The target is an SCP-2 family sterol carrier protein from Marinomonas.

Target sequence: MSEAKAVFESMLARFDADEADDMEAVFQFDLDDDSNYHLSINEGKCAMAEGEHDDPTVTLSMDLDTLKDVMSGELDGMAAFMQGKIRADGDIMLATKLTQIFPQ

Starting binder sequence: MTREQMKKAAYRLIKSLKKNKLMSDEELKNFADFMDKYGDPAPEELTEEEIFERLMALAKGFGDNSPKEIKQIEKLLKKTIKEVKNQ

In silico complex, binder last:
């Protein structure tokens, strides 16, 4: 009953298949203060799993509060990256699309 | 170092990447546009390491470079940061 799991389940419930129609990507979320999760997108579908993916397209590291603030629209994700609240490795430009793919 | 020195280092890196043919004009425009929009949210003060981490992540994210080219970009960025710090 992870608080992070609830956040990712909410994101998954709001997944916008039209925005992700041609996307083939794996977003690895490494949380500083909770369990890690990854979201796999393919053919307009998104699957959630706990743990580490073998080959993520982008890895995003942050604390849970930062994730909540970004996904709620309280904090711009790229501003958070420049502030050092989000650390990123891989295809960081995919991360700019997170709030389009997972709208509030 | 200051936020303005980080921004200066970013634009100098962009020019070096073009000169060394390490990124396309489109990729460099995207990098520059990102810095135009998001350079100001950075902290007022940053260490050299913090600047390197951010700019290296952006270069890797906007470009499509081999591991060998990535090492070349790292060297260019380290030199650029030192030059900006020492002026």
């Amino acid at each position: 009953m992870s608080e992070a799991k609830a956040v990712f389940e909410s994101m998954l419930a709001r997944f916008d298949a039209d925005e992700a129609d041609d996307m083939e990507a794996v977003f690895q979320f490494d949380l500083d203060d909770d369990s890690n999760y990854h979201l796999s997108i393919n053919e307009g579908k998104c699957a959630m799993a706990e743990g580490e993916h073998d080959d993520p397209t982008v890895t995003l590291s942050m604390d849970l509060d930062t994730l909540k603030d970004v996904m709620s629209g309280e904090l711009d994700g790229m501003a958070a990256f420049m502030q050092g609240k989000i650390r990123a490795d891989g295809d960081i430009m995919l991360a700019t699309k997170l709030t389009q793919i997972f709208p509030q | 170092m200051t936020r303005e020195q980080m921004k200066k280092a970013a634009y100098r890196l962009i020019k070096s990447l073009k000169k060394n043919k390490l990124m396309s004009d489109e990729e460099l425009k995207n990098f520059a546009d990102f810095m135009d929009k998001y350079g100001d949210p950075a902290p007022e003060e940053l260490t050299e390491e913090e600047i390197f981490e951010r700019l290296m992540a952006l270069a890797k994210g906007f470009g499509d470079n081999s591991p060998k080219e990535i090492k070349q970009i790292e060297k260019l960025l380290k030199k650029t940061i030192k030059e900006v710090k020492n002026q």

All structures and binding effects described here are computed predictions, not laboratory measurements.

Could Y38N, which replaces a binder tyrosine that hydrogen-bonds to target D76 and lies against D76 and M78, cost the binder some of its grip? Yes, the predicted grip loosens sharply. The variant has no reliable placement on the target, perhaps because asparagine is too short and polar to cover M78 as the ring does.

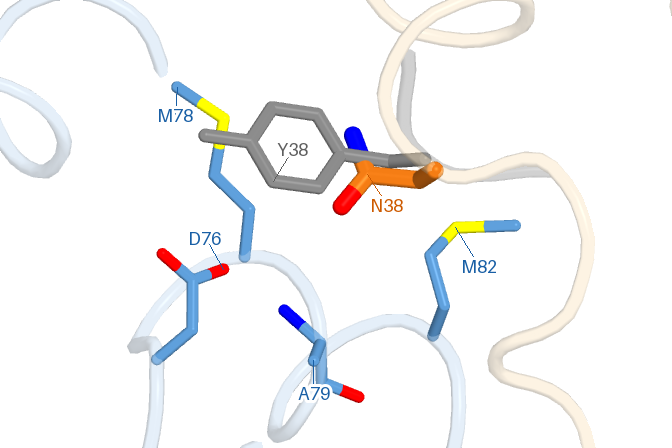
Y38N is shown with target D76, M78, A79 and M82, with the old side chain gray, the new one orange and target residues blue. In every panel, a dashed line is a polar contact in that particular model; a bond that most other predictions lack is treated as absent in the text.

Suppose someone swaps in Y38H/A42V/R54M, changing that tyrosine, a loop alanine touching target M82, and an arginine that hydrogen-bonds to the backbone of target M82 and Q83. Would that be an upgrade for binding? No, a large predicted downgrade. No dependable complex emerges. Methionine cannot make arginine's hydrogen bonds, though any of the edits could be responsible.

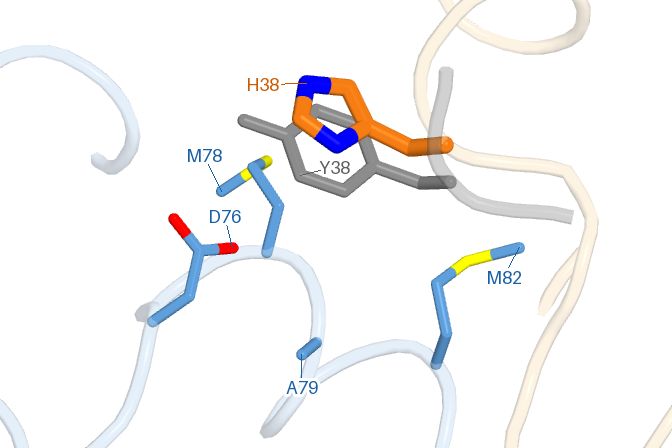
Y38H is shown with target D76, M78, A79 and M82.

Binder F34 rests on target M78 and M82, R54 bonds to the target backbone, and A57 touches target F81. Does F34V/R54H/A57H reduce affinity? Yes, predicted affinity seems to fall steeply. The binder's position becomes uncertain, with lost packing, lost hydrogen bonds and crowding all possible causes.

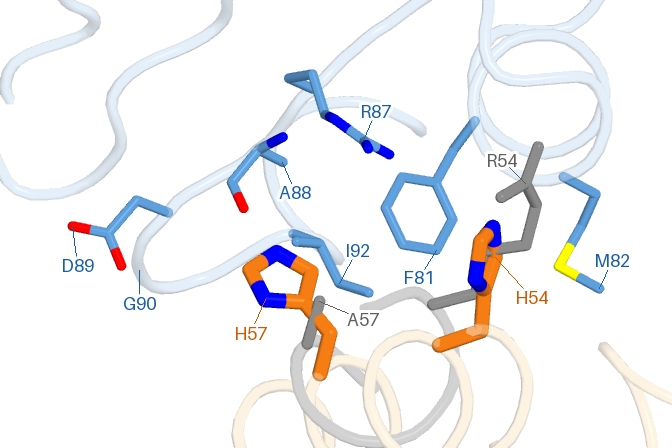
R54H and A57H are shown with target F81, M82, R87, A88, D89, G90 and I92.

Could A57S, at the alanine in the binder's third helix that meets target F81, weaken the grip? No, the modelled grip stays about as before. Serine keeps that contact and adds a hydrogen bond to the backbone of target A88, which may only repay the cost of taking its hydroxyl out of water. The edit is not kept.

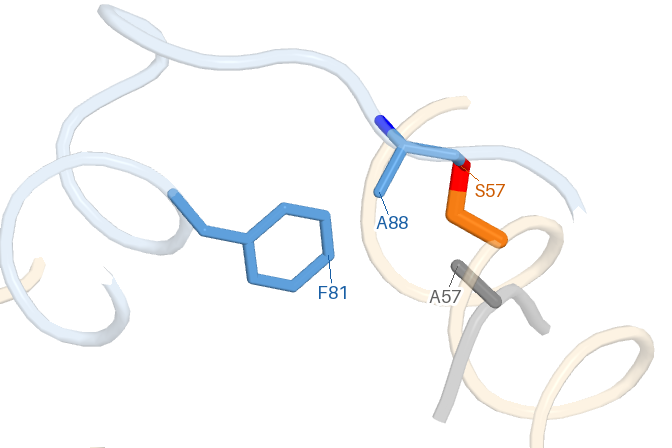
A57S appears beside target F81 and A88.

Suppose E53D shortens a third-helix glutamate that has no steady contact with the target. Would binding improve? No, the prediction is more of a wash. Aspartate finds no lasting partner either. Binder R54 loses its hydrogen bond to the backbone of target Q83, which suggests that this particular bond is dispensable. The working design keeps E53.

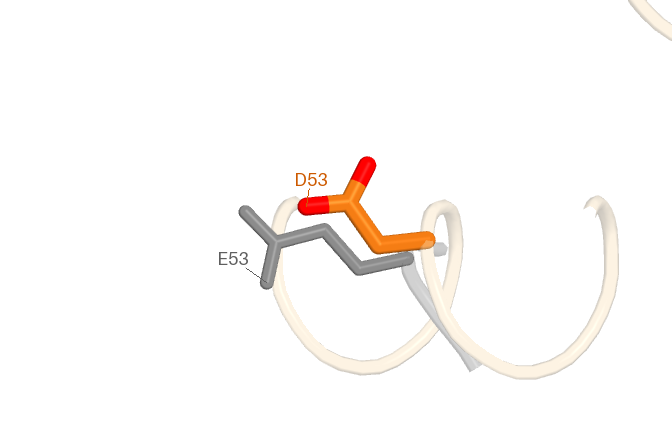
E53D is shown with no target residue near enough to draw.

Does L58M, replacing a third-helix leucine that sits against target F81, reduce affinity? Yes, computed affinity seems to decrease. The methionine contacts target M82 instead of F81, so the branched leucine probably fits the aromatic ring better than a flexible, unbranched chain does.

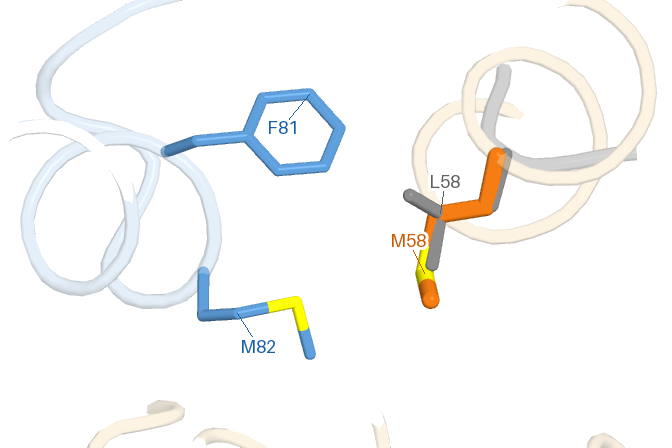
L58M appears beside target F81 and M82.

Could A42D, at the binder's loop alanine next to target M82, cost some grip? Yes, the predicted grip loosens greatly. No trustworthy bound arrangement is found. A likely reason is that a charged carboxylate is costly to bury against a nonpolar methionine.

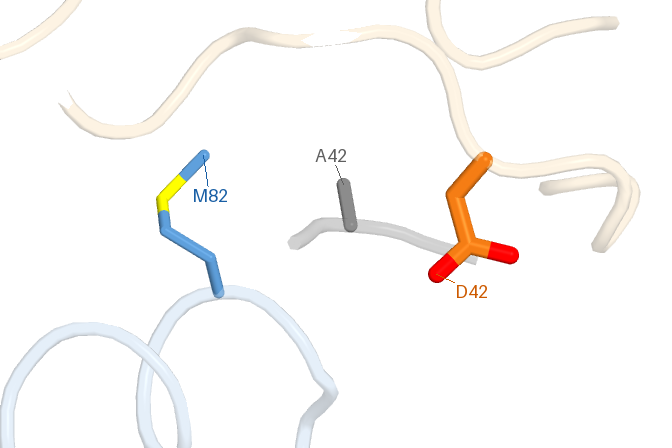
A42D is shown near target M82, with the variant laid onto the working design's pose.

Suppose someone makes R12E/D33N/A57S, where binder R12 and D33 have no stable target contacts and A57 touches target F81. Is that an upgrade? No, predicted binding is about even. Binder E12 and N33 remain unengaged, while S57 again touches F81 and bonds to the backbone of target A88. Charge changes at these outlying positions appear tolerated, but none of the edits is carried forward.

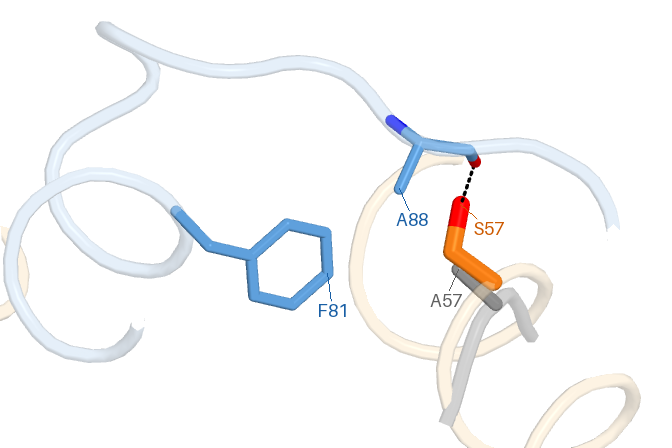
The A57S edit of this variant is shown with target F81 and A88.

Binder F34 covers target M78 and M82, loop residue P43 leans on target Q83, and R54 bonds to the nearby target backbone. Does F34Y/P43S/R54N lower affinity? Yes, modelled affinity seems to drop a long way. The new contacts cannot be read with confidence. A buried hydroxyl, a looser loop or asparagine's short reach could each contribute.

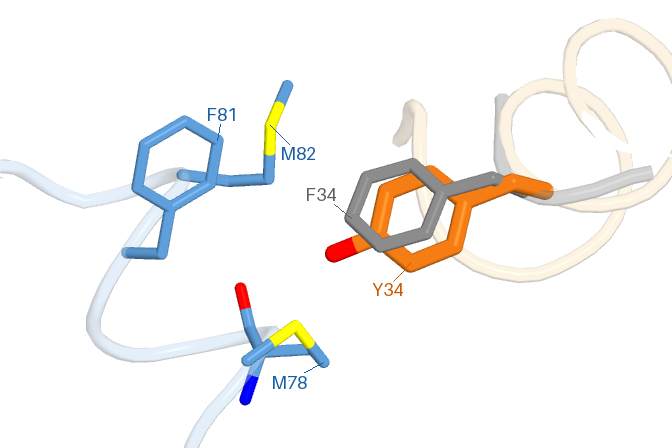
F34Y is shown with target M78, F81 and M82, with the variant superimposed on the working design's pose.

Could R54Y alone, removing the arginine that bonds to the backbone of target M82 and Q83, loosen the binder's hold? Yes, the expected hold is far weaker. The binder lacks a convincing position. A rigid tyrosine probably cannot reach backbone carbonyls as a long, flexible hydrogen-bond donor can, which also fits the poor showing of variants carrying methionine, histidine or asparagine here.

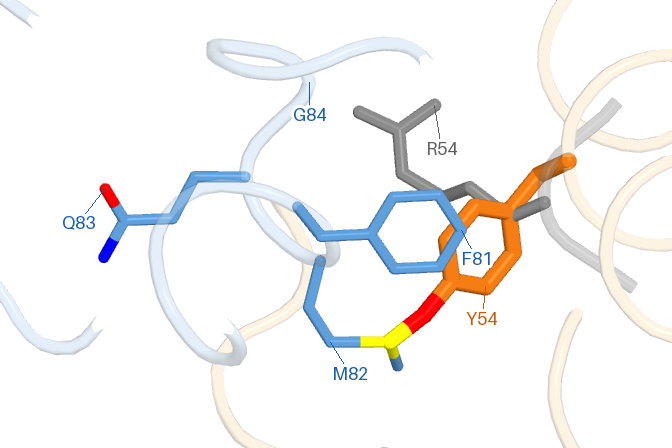
R54Y is shown with target F81, M82, Q83 and G84.

Binder M6 touches target M82, F34 touches target M78 and M82, and F62 touches target M93. Would swapping in M6T/F34W/F62I be an upgrade? No, a severe predicted downgrade. The bound geometry is unresolved. Reshaping these nonpolar side chains together may spoil the fit around the target's methionines, but no single edit can be blamed.

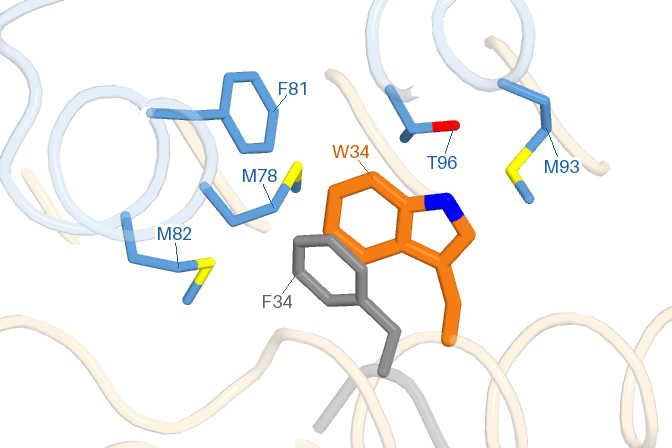
F34W is shown with target M78, F81, M82, M93 and T96.

Does P41K, replacing a proline that meets target A79 from the end of the binder's second helix, reduce affinity? No, predicted affinity seems to increase, and this variant replaces the starting sequence as the working design. Lysine still touches A79, while binder Y38 stops packing against target D76. These contacts do not explain the gain, though removing proline may let the helix end settle more comfortably.

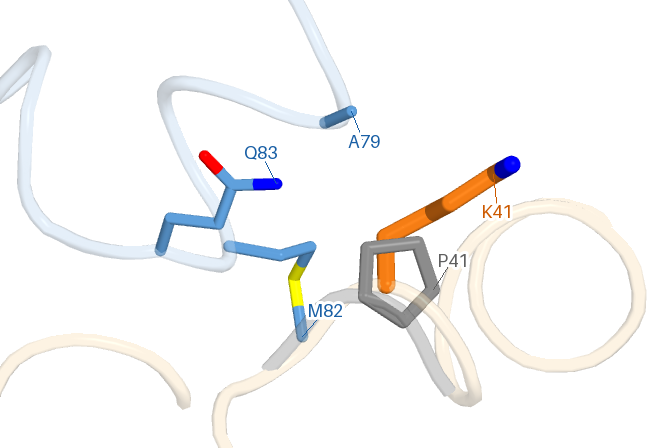
P41K appears with target A79, M82 and Q83.

In the working design, Y38 lies against target M78, A42 grazes target M82, and A57 meets target F81. Could Y38H/A42Y/A57W cost some grip? Yes, the computed grip loosens drastically. No credible docked position remains. Large rings in place of both alanines may crowd the interface, and histidine may cover M78 less well than tyrosine.

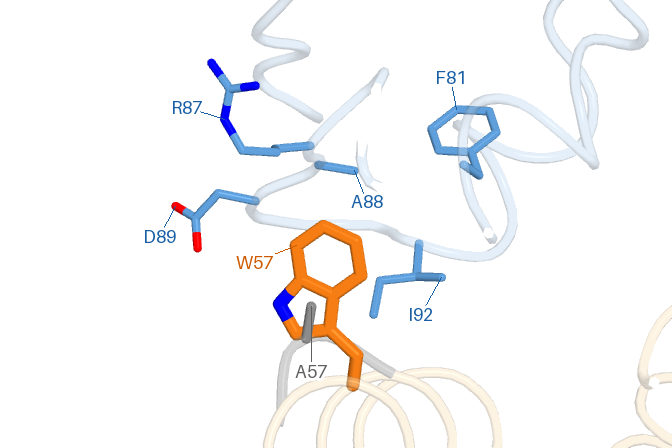
A57W is shown with target F81, R87, A88, D89 and I92.

Suppose A57S replaces the alanine against target F81 now that the binder carries K41. Would that be an upgrade? No, it is again a wash in the prediction. Serine retains the F81 contact and bonds to the backbone of target A88, apparently for little net return, so the working design keeps A57.

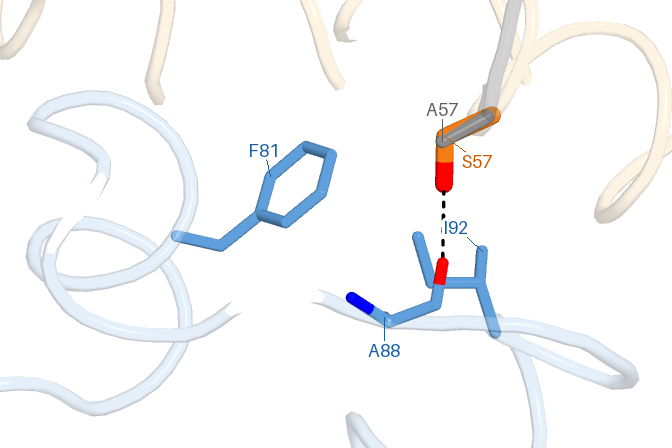
A57S appears with target F81, A88 and I92.

Binder M6, K41 and A57 contact target M82, A79 and F81, respectively. Does M6L/K41Y/A57Q reduce affinity? No, modelled affinity seems to rise, and all three edits enter the working design. Binder L6 only brushes M82, Y41 rests on A79, and Q57 keeps the F81 contact while bonding to the backbone of target A88. Binder N30 also gains contact with target M93. Tyrosine and glutamine may fill the interface more fully, but their shares cannot be separated from leucine's, and serine makes an A88 bond without a clear benefit.

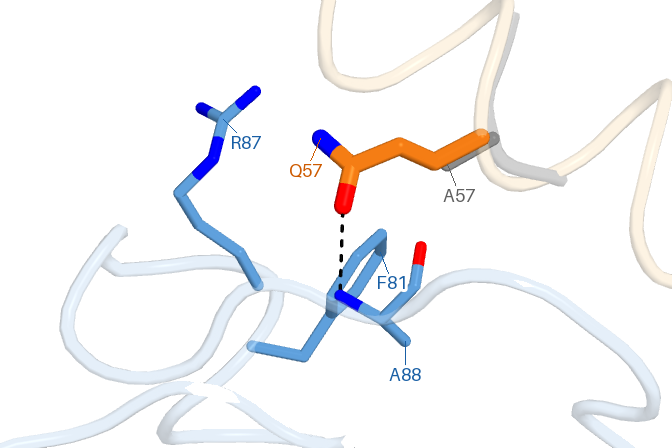
A57Q is shown with target F81, R87 and A88.

Could M35I, at a second-helix methionine touching target M82, cost the binder some grip? No, the predicted grip stays much the same. Isoleucine has no persistent target contact, while binder Q57 gains one with target R87. The changes may offset each other, or the lost contact may matter little. The edit is not kept.

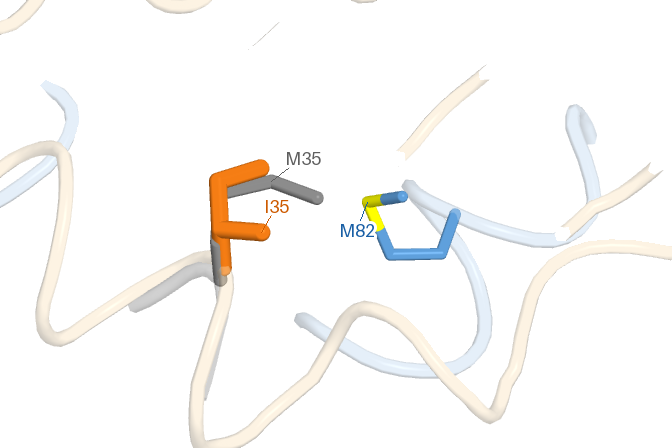
M35I appears beside target M82.

The best design overall carries M6L/P41Y/A57Q relative to the start. It is predicted to bind far better than the starting design, with a confidently modelled interface.

Final binder sequence: MTREQLKKAAYRLIKSLKKNKLMSDEELKNFADFMDKYGDYAPEELTEEEIFERLMQLAKGFGDNSPKEIKQIEKLLKKTIKEVKNQ

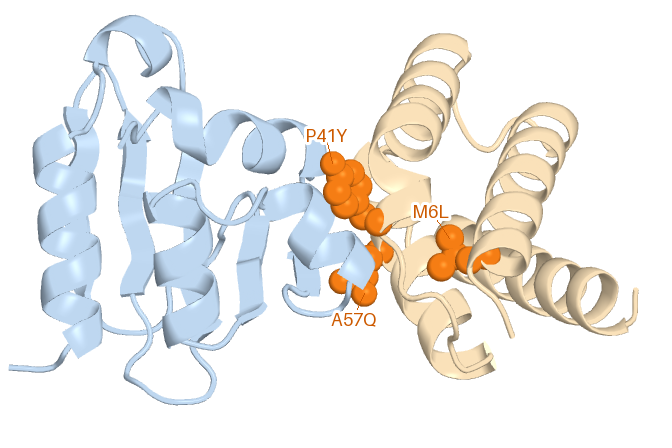
The whole final complex shows the target in pale blue and the binder in pale orange, with the M6L/P41Y/A57Q side chains as orange spheres.

The predictions favor a binder that covers the target's nonpolar patch of M78, A79, F81, M82, I92 and M93 with well-fitted hydrophobic side chains. Binder F34 spans target M78, F81 and M82, with aromatic support from Y38 on target M78 and F62 on target I92 and M93. Single edits support tyrosine over asparagine at binder position 38, and leucine over methionine at 58, against target F81. The case for F34 and F62 is less direct because they change only alongside other residues.

Around that patch, the predictions favor arginine at binder position 54, bonding to the backbone of target M82. Binder position 41 does better with lysine than proline and holds tyrosine in the best design. Position 57 accepts alanine, serine or, in that same design, glutamine. Binder E53 and K60 form salt bridges with target R87 and D89 in the final model, though their value is not isolated.

The changes to avoid, by these predictions, are replacing binder R54, shrinking Y38 to a small polar residue, and putting an acid at position 42 beside target M82. Bulky rings at binder positions 42 and 57 are also suspect, although they appear only in combination with other edits.